# Reshaping a minibinder against a DUF4468 protein

The target was a DUF4468 domain-containing protein from Bacteroidota, and the starting design was a 63-residue minibinder.

Target sequence: MSKKFKLFLLFFLLITSSITYAQKREVEKSVKAADVPEEARLWLKDAYEGKSRVKWYFQTDGEKEVYEAKLKWKKKWHSVEFLPSGEILNIEILITIKELPEDVYENMVQYFTANYQRYKIDRIQIQYTGESDDLEDLIDENEVAEQLILQYEVEYFGREKGENKMWEGHFDRLGKMLKKRVIELNSTDILDF

Starting design: MDEFFESLSDDDLEVFSLFLQKYMQRNGIGYEELPDFIQTEEFRDFKNNFSRRFLSEDFGDDQ

This is the structural model for those sequences.
């Protein structure tokens, strides 16, 4: 076993032995469509006409409950979130770094280099929030209503004060930071020495 | 032993550990399965994906 592999195991064990209590536990469970609020299912069917394969999930962070539809639409992964009432919350579309407008990317890089010793972007989603009808038009009419709120949700690794962490950041449509949080990874299964 | 780990800086090894932990959680791979998982083709693909995305230092990586 190489020295670096042993060091990897040590870091992995140290990370997993750090019990994170104060962070929300984000749990995502697959659910049957029949267990999803009817209003959410009907909204999805109307907006994503002709789509037959949708995977539904139930998410909770201990305080909020959300139903999530995941589907591939026009070659992109979409995540659509609904309240338990069936009311739509947002649509998130997975994109690559190259799909960012140049000035948005440059603003993000400016933020990352100013705030972290090192960073690596893991994934980027465009998040649309707004009225149900405007979100439906986004999908079935390809229309971006001016009142829709566009944000970039970025998952990234960032080294701060000598410690690497996973982060989730929300950037506005110009690529300016709005809010960020540390993503804590649960380590509940290390019970032996 | 895999020379992959010998090529990583300590910083990259820490990031690799976080990325692996995220992957295992997302895919329902428990820590008791880790010894077997690291022997699989899936783990080899995971290492290659990490290298392509995070070690190339190119600014046009895939997701």
């Amino acid at each position: 076993m190489s020295k670096k592999f042993k060091l990897f195991l040590l870091f992995f064990l140290l990370i997993t032995s750090s019990i994170t209590y104060a962070q929300k536990r984000e749990v995502e469970k697959s659910v049957k469509a029949a267990d999803v609020p009817e209003e959410a299912r009907l909204w999805l069917k109307d907006a994503y006409e002709g789509k037959s394969r949708v995977k539904w999930y139930f998410q909770t962070d201990g305080e909020k409950e959300v139903y999530e539809a995941k589907l591939k639409w026009k070659k992109k992964w979409h995540s659509v979130e609904f309240l338990p009432s069936g009311e739509i919350l947002n649509i998130e579309i997975l994109i690559t770094i190259k799909e960012l407008p140049e000035d948005v990317y440059e603003n993000m890089v400016q933020y990352f280099t100013a705030n972290y010793q090192r960073y690596k972007i893991d994934r980027i989603q465009i998040q649309y929030t707004g009225e149900s009808d405007d979100l439906e038009d986004l999908i079935d009419e390809n229309e971006v209503a001016e009142q829709l709120i566009l944000q970039y949700e970025v998952e990234y690794f960032g080294r701060e004060k000598g410690e690497n962490k996973m982060w989730e950041g929300h950037f506005d449509r110009l690529g300016k930071m709005l809010k960020k949080r540390v993503i804590e990874l649960n380590s509940t299964d290390i019970l032996d020495f | 032993m895999d020379e992959f780990f010998e090529s990583l800086s300590d910083d990259d090894l820490e990031v690799f550990s976080l990325f692996l932990q995220k992957y295992m959680q997302r895919n329902g791979i428990g820590y008791e399965e880790l010894p077997d998982f690291i022997q699989t083709e899936e783990f080899r693909d995971f290492k290659n994906n990490f290298s392509r995305r995070f070690l190339s230092e190119d600014f046009g990586d895939d997701q």

The binder's second helix made most of the contacts. One side lay against a greasy target helix bearing Phe8, Phe11 and Phe12, while another met the strands around target Phe157 and Met166. Salt bridges flanked this core, and the other helices and the tail added scattered contacts.

All structures and outcomes here were computed, and none was confirmed by experiment.

## 1. L20A, Q21V and K22R

In helix 2, Leu20 touched target Phe8 and Phe12, Gln21 touched Phe12 and Leu185, and Lys22 paired with Asp122 and Glu155. The variant's predicted affinity rose far above the starting design's, making it the current lead.

The binder resettled, with Ala20 only grazing the target. Val21 added target Ile15 and Thr16, while Arg22 kept Glu155 and lay along Met166, Ile183 and Leu185. Better nonpolar coverage may explain the gain, though no single replacement can be credited.

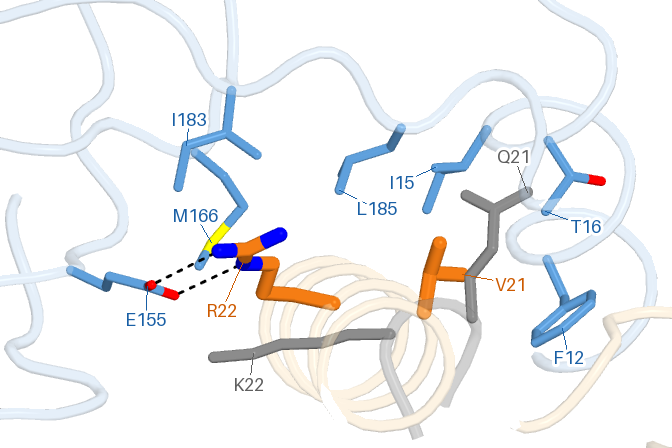
K22R and Q21V near target Phe12, Ile15, Glu155 and Leu185, with old side chains gray, new ones orange and target residues blue. In every panel, a dashed line is a polar contact in that particular model; the text counts only contacts that most of the models share.

## 2. E6D, D11E and P35F

Glu6 in helix 1 touched target Lys4, Asp11 in helix 2 paired with target Arg118 and Arg159, and Pro35 in helix 3 had no lasting contact. Under these replacements, predicted binding was much worse.

Glu11 kept both salt bridges, but neither Asp6 nor Phe35 held the target. The binder moved, and its Val21 and Tyr31 left target Thr16, which may have contributed.

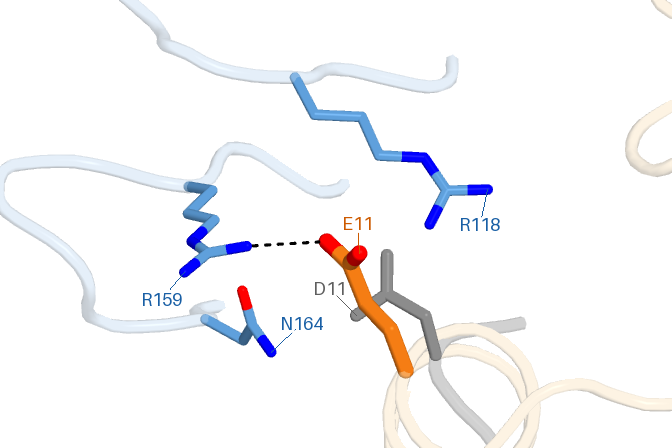
D11E with target Arg118, Arg159 and Asn164.

## 3. L8N, Q25R and F54Y

Loop residue Leu8 hydrogen-bonded through its backbone to target Lys4. Gln25 in helix 2 bonded to the backbone of target Glu184, and Phe54 in helix 4 touched target Lys120. With all three replaced, the design was predicted to be a far inferior binder.

Asn8 and Arg25 kept those bonds, and Tyr54 gained others. However, binder Leu13 lost target Leu7 and Phe8, suggesting that new polar contacts did not repay a loosened core.

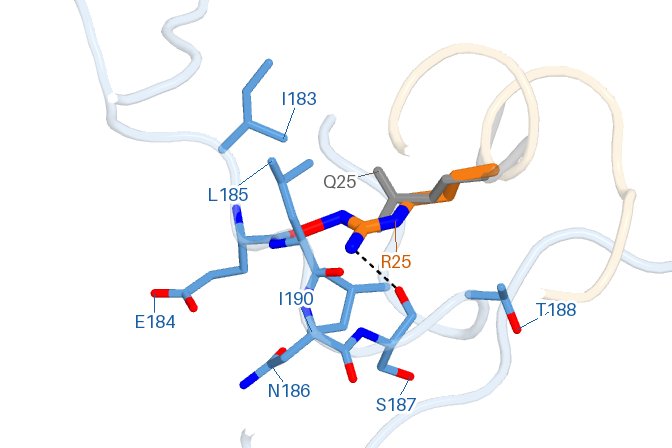
Q25R beside the target loop around Glu184 and Thr188.

## 4. Q25E and D61Y

Besides its bond to target Glu184, Gln25 touched Thr188, while Asp61 in the tail brushed target Lys120. The modelled interaction was far weaker than the current lead's.

Glu25 lost the hydrogen bond, and Tyr61 found no partner. Unlike glutamine, charged glutamate cannot donate to a backbone carbonyl, a plausible part of the loss.

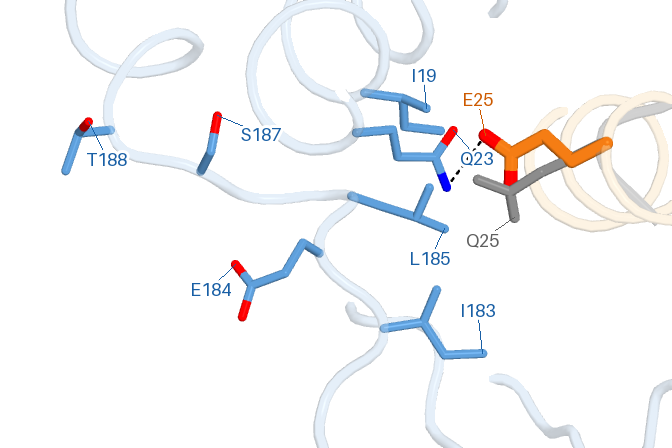
Q25E near target Ile19, Glu184, Leu185 and Thr188.

## 5. E6D, Y31Q and F54V

Glu6 and Phe54 touched target Lys4 and Lys120, respectively. Tyr31 in helix 3 spanned target Phe12, Thr16 and the loop around Leu185. The predicted outcome was a gain, and this became the current lead.

Asp6 hydrogen-bonded to target Ser2, Gln31 to Thr16, and the Val54 backbone to Lys120. Smaller side chains may have eased these edge contacts, but their separate effects are unknown.

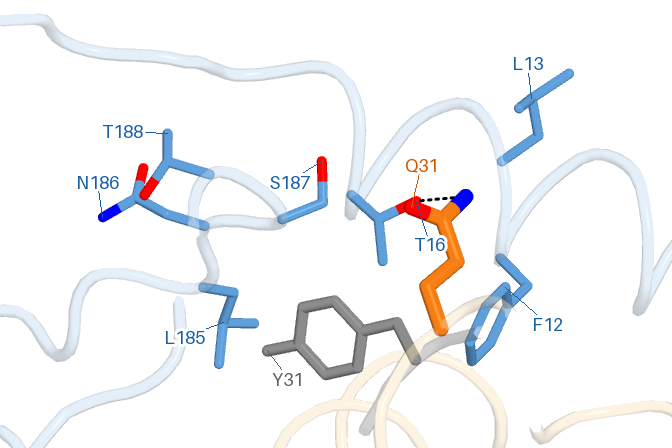
Y31Q with target Phe12, Thr16 and Leu185.

## 6. P35F and N48A

Neither Pro35 nor Asn48, in helix 4, consistently reached the target. Predicted affinity sank far below the current lead's.

Phe35 met target Leu9, while Ala48 made no contact. The binder shifted, separating its Leu13 from target Phe8 and its Phe19 from Lys120. Proline restricts the backbone, so losing it might have disturbed how the helices were presented.

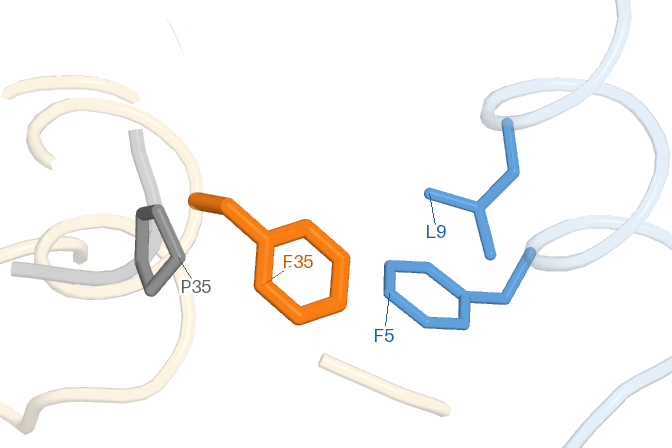
P35F near target Phe5 and Leu9.

## 7. D11E, P35F and R44A

Asp11 now paired with target Arg159, whereas Pro35 and helix 4's Arg44 lacked partners. Binding was computed to be much worse.

Glu11 added a salt bridge to target Arg118, Phe35 again reached Leu9, and Ala44 touched nothing. Binder Val54 lost its bond to target Lys120, but the contacts hardly explain so large a drop.

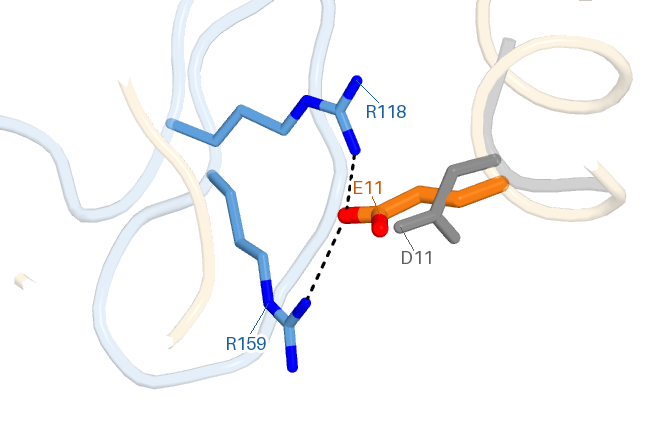
D11E with target Arg118 and Arg159.

## 8. D11E and P35F

This variant replaced Asp11, the partner of target Arg159, and the unengaged Pro35, leaving Arg44 intact. It was predicted to be a far poorer binder than the current lead.

The new side chains made the same contacts as in the previous variant, and binder Arg53 lost its bond to target Asp122. R44A was therefore unnecessary for a large loss. P35F, shared with variants 2, 6 and 7, was the common suspect, though never tested alone.

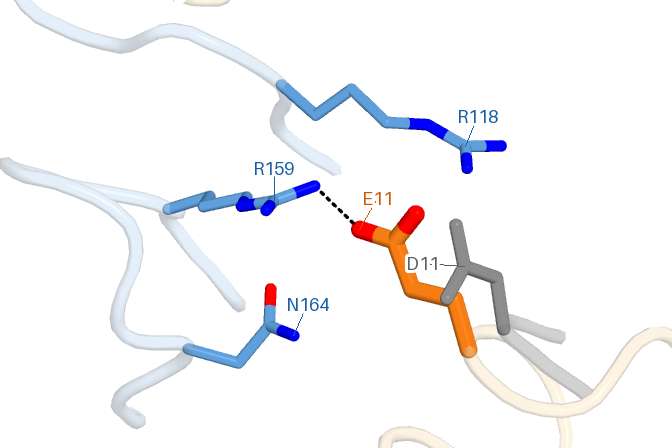
D11E beside target Arg118, Arg159 and Asn164.

## 9. S51A and E57G

Ser51 in helix 4 had no regular target contact, and Glu57 in the tail only skimmed target Ile97. The predicted interaction was stronger, so this variant became the current lead.

Neither new residue engaged the target. Instead, binder Phe59 settled against target Lys120 and bonded backbone to backbone with Ile121, whose backbone Arg53 also reached. Glycine's flexibility may have let the tail dock, while alanine may have steadied the helix.

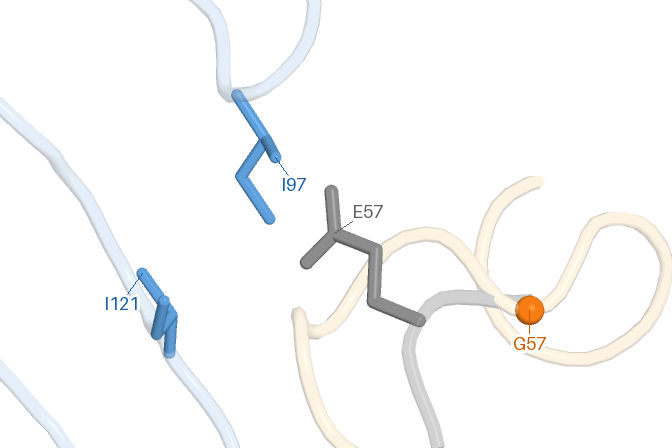
E57G near target Ile97 and Ile121.

## 10. L13K, L18F and F59Y

In helix 2, Leu13 nestled among target Lys4, Leu7, Phe8 and Phe11, and Leu18 touched Ile15, Phe157 and Met166. Phe59 held the tail at target Lys120 and Ile121. The predicted result was a loss.

Lys13 disengaged, Phe18 traded target Ile15 for other neighbors, and Tyr59 moved to Ile97. A positive charge probably fitted poorly in a greasy patch beside the target's own lysine.

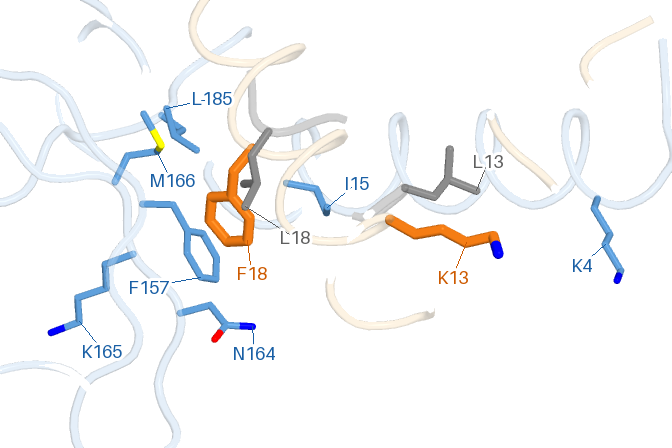
L18F and L13K with target Lys4, Ile15, Phe157 and Met166.

## 11. S9Y, R53Y and F59I

Loop residue Ser9 grazed target Lys4, Arg53 bonded to the backbone of target Ile121 and Asp122, and Phe59 lay alongside at Lys120 and Ile121. Modelled affinity fell far below the current lead's.

Tyr9 added nothing, Tyr53 touched target Ile97 but lost the Asp122 bond, and Ile59 gave up its backbone pairing. A loosened grip on this strand was a likely cause.

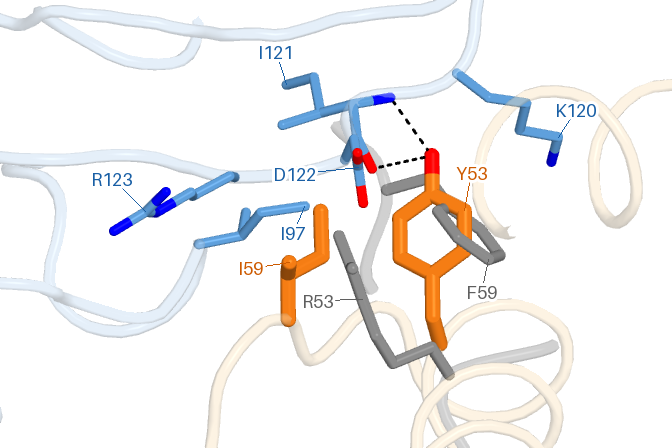
F59I and R53Y near target Ile97, Lys120, Ile121 and Asp122, with the old binder laid onto the new pose.

## 12. V15I, F43H and F59Y

Val15 in helix 2 touched target Lys120 and Phe157, Phe43 in helix 4 brushed target Phe8, and Phe59 paired with target Ile121. Predicted binding was much worse.

Ile15 added target Arg118, His43 made no contact, and Tyr59 again lacked the backbone bond. Binder Leu13 and Glu14 also left target Phe11, so both sides of the site may have suffered.

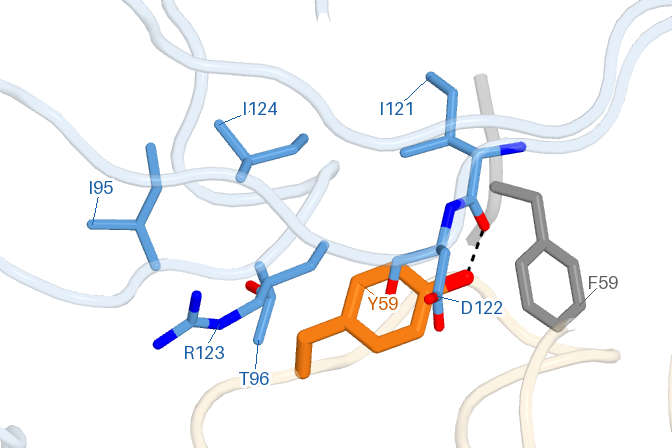
F59Y near target Ile121 and Asp122, with the old binder laid onto the new pose.

## 13. S17I, L18A and D62E

Ser17 in helix 2 faced target Phe8 and Phe11, Leu18 bridged target Ile15, Phe157 and Met166, and Asp62 in the tail was unengaged. The variant was expected to be an inferior binder.

Ile17 gained no partners, Glu62 only grazed target Thr96, and Ala18 lost Ile15, as Phe18 had. Leucine may have been the best fit between the target's helix and strands.

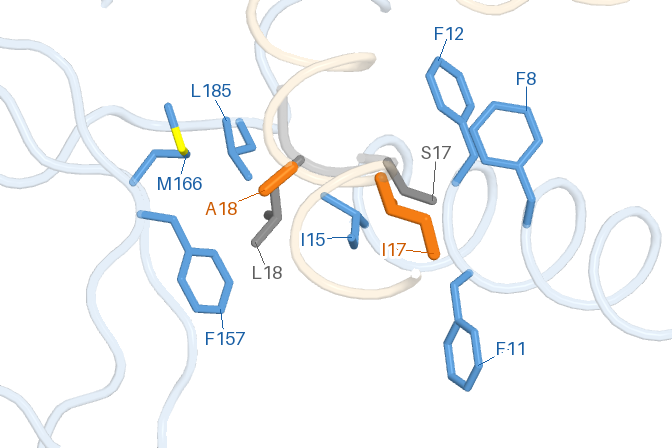
L18A and S17I with target Phe8, Phe11, Ile15, Phe157 and Met166.

## 14. F19Y, F43Y and D61Y

Phe19 in helix 2 covered target Lys120, Ile121, Asp122, Phe157 and Met166. Phe43 skimmed target Phe8, and Asp61 touched target Tyr119 and paired with Lys120. The computed interaction was far weaker than the current lead's.

Tyr19 lost target Ile121, Tyr43 had no partner, and Tyr61 forfeited the salt bridge. That missing charge and an awkward hydroxyl at position 19 could both have mattered.

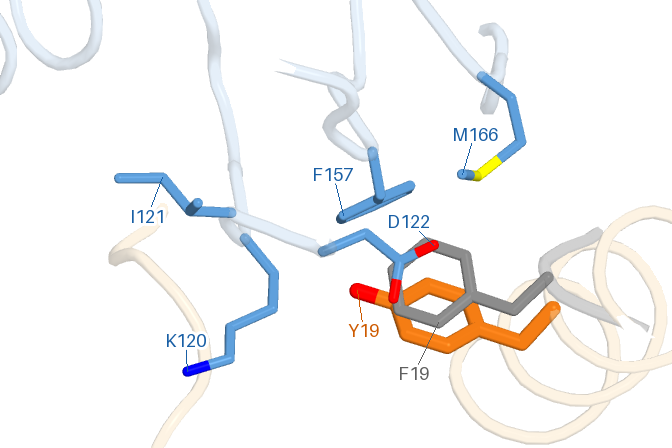
F19Y with target Lys120, Ile121, Asp122, Phe157 and Met166.

## 15. L13F and F19R

Leu13 rested on the target's phenylalanine-rich helix, and Phe19 on its strands around Phe157. The prediction was a large loss.

Phe13 missed target Phe11. Arg19 formed a salt bridge with target Asp122 but abandoned Lys120, Ile121 and Met166. The charge pair apparently could not make up for the poorer fit.

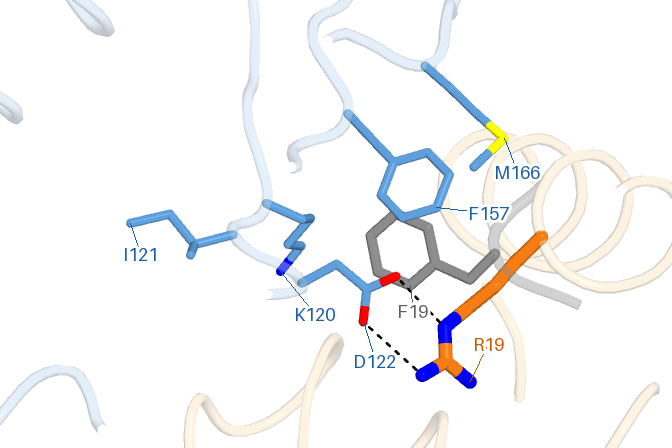
F19R with target Lys120, Asp122, Phe157 and Met166.

## 16. F5V, L13M and V21D

Binder Phe5, in helix 1, touched target Lys4, Phe5 and Phe8. Leu13 lay nearby at target Leu7, Phe8 and Phe11, and Val21 sat among Phe12, Ile15, Thr16 and Leu185. Predicted affinity dropped far below the current lead's.

All three positions lost their partners. Val5 and Met13 ended up near target Leu191, and Asp21 bonded to Thr188. Shrinking one hydrophobic anchor and charging another probably undermined the original placement.

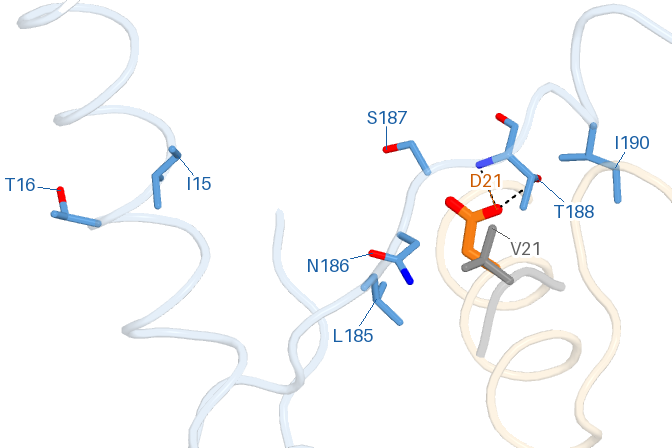
V21D near target Ile15, Thr16, Leu185 and Thr188.

## 17. E14W, F19N and D58W

Glu14 in helix 2 touched target Phe11 and hydrogen-bonded to Asn164, Phe19 covered the patch around target Phe157, and Asp58 in the tail brushed target Ile97. Modelled binding was much worse.

Trp14 gained target Ile15 but lost Asn164. The binder rearranged, with Asn19 displaced to target Leu191 and Trp58 reaching Lys120 and Phe157. Small, polar asparagine was probably unable to hold the strand site.

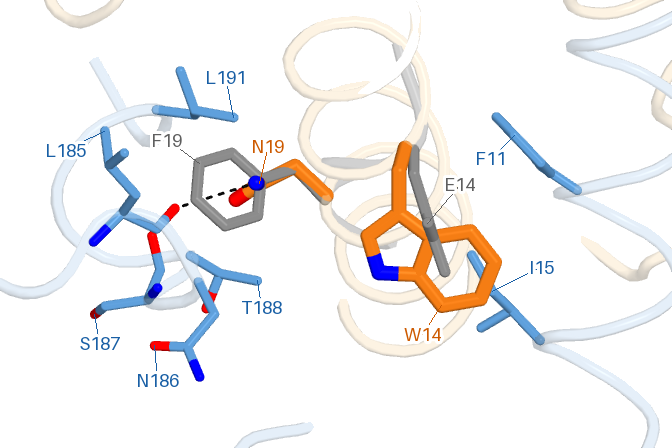
F19N and E14W near target Phe11, Ile15 and Leu191, with the old binder laid onto the new pose.

## What the predictions favor

The best design was variant 9, carrying E6D, L20A, Q21V, K22R, Y31Q, S51A, F54V and E57G. It had a confidently modelled interface and was predicted to bind far better than the start.

Final design: MDEFFDSLSDDDLEVFSLFAVRYMQRNGIGQEELPDFIQTEEFRDFKNNFARRVLSGDFGDDQ

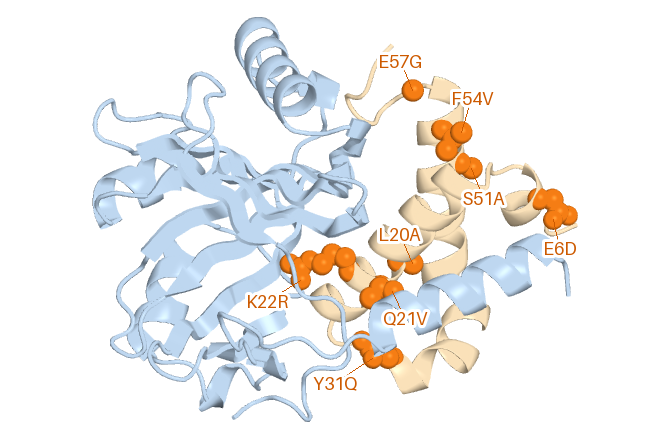
The final complex, with the target pale blue, the binder pale orange and side chains that differ from the start as orange spheres.

Because replacements came in groups, advice on single positions remains inference. The predictions favor a closely fitted nonpolar core: binder Phe5, Leu13 and Val21 on the target's greasy helix, Leu18 bridging to its strands, and Phe19 over target Phe157 and Met166.

Around that core, they favor binder acids at 10, 12 and 61 facing target Lys4, Arg118 and Lys120, with Arg22 at Glu155 and Gln25 at the Glu184 backbone. A flexible tail with Gly57 appears to help Phe59 join Arg53 along the target strand at Ile121.

They disfavor charge at binder positions 13, 19 and 21, resizing Leu13 or Leu18, and replacing Phe19, Pro35 or Phe59. Extra salt bridges or aromatic bulk were no substitute for preserving the fit on both the target's helix and its strands.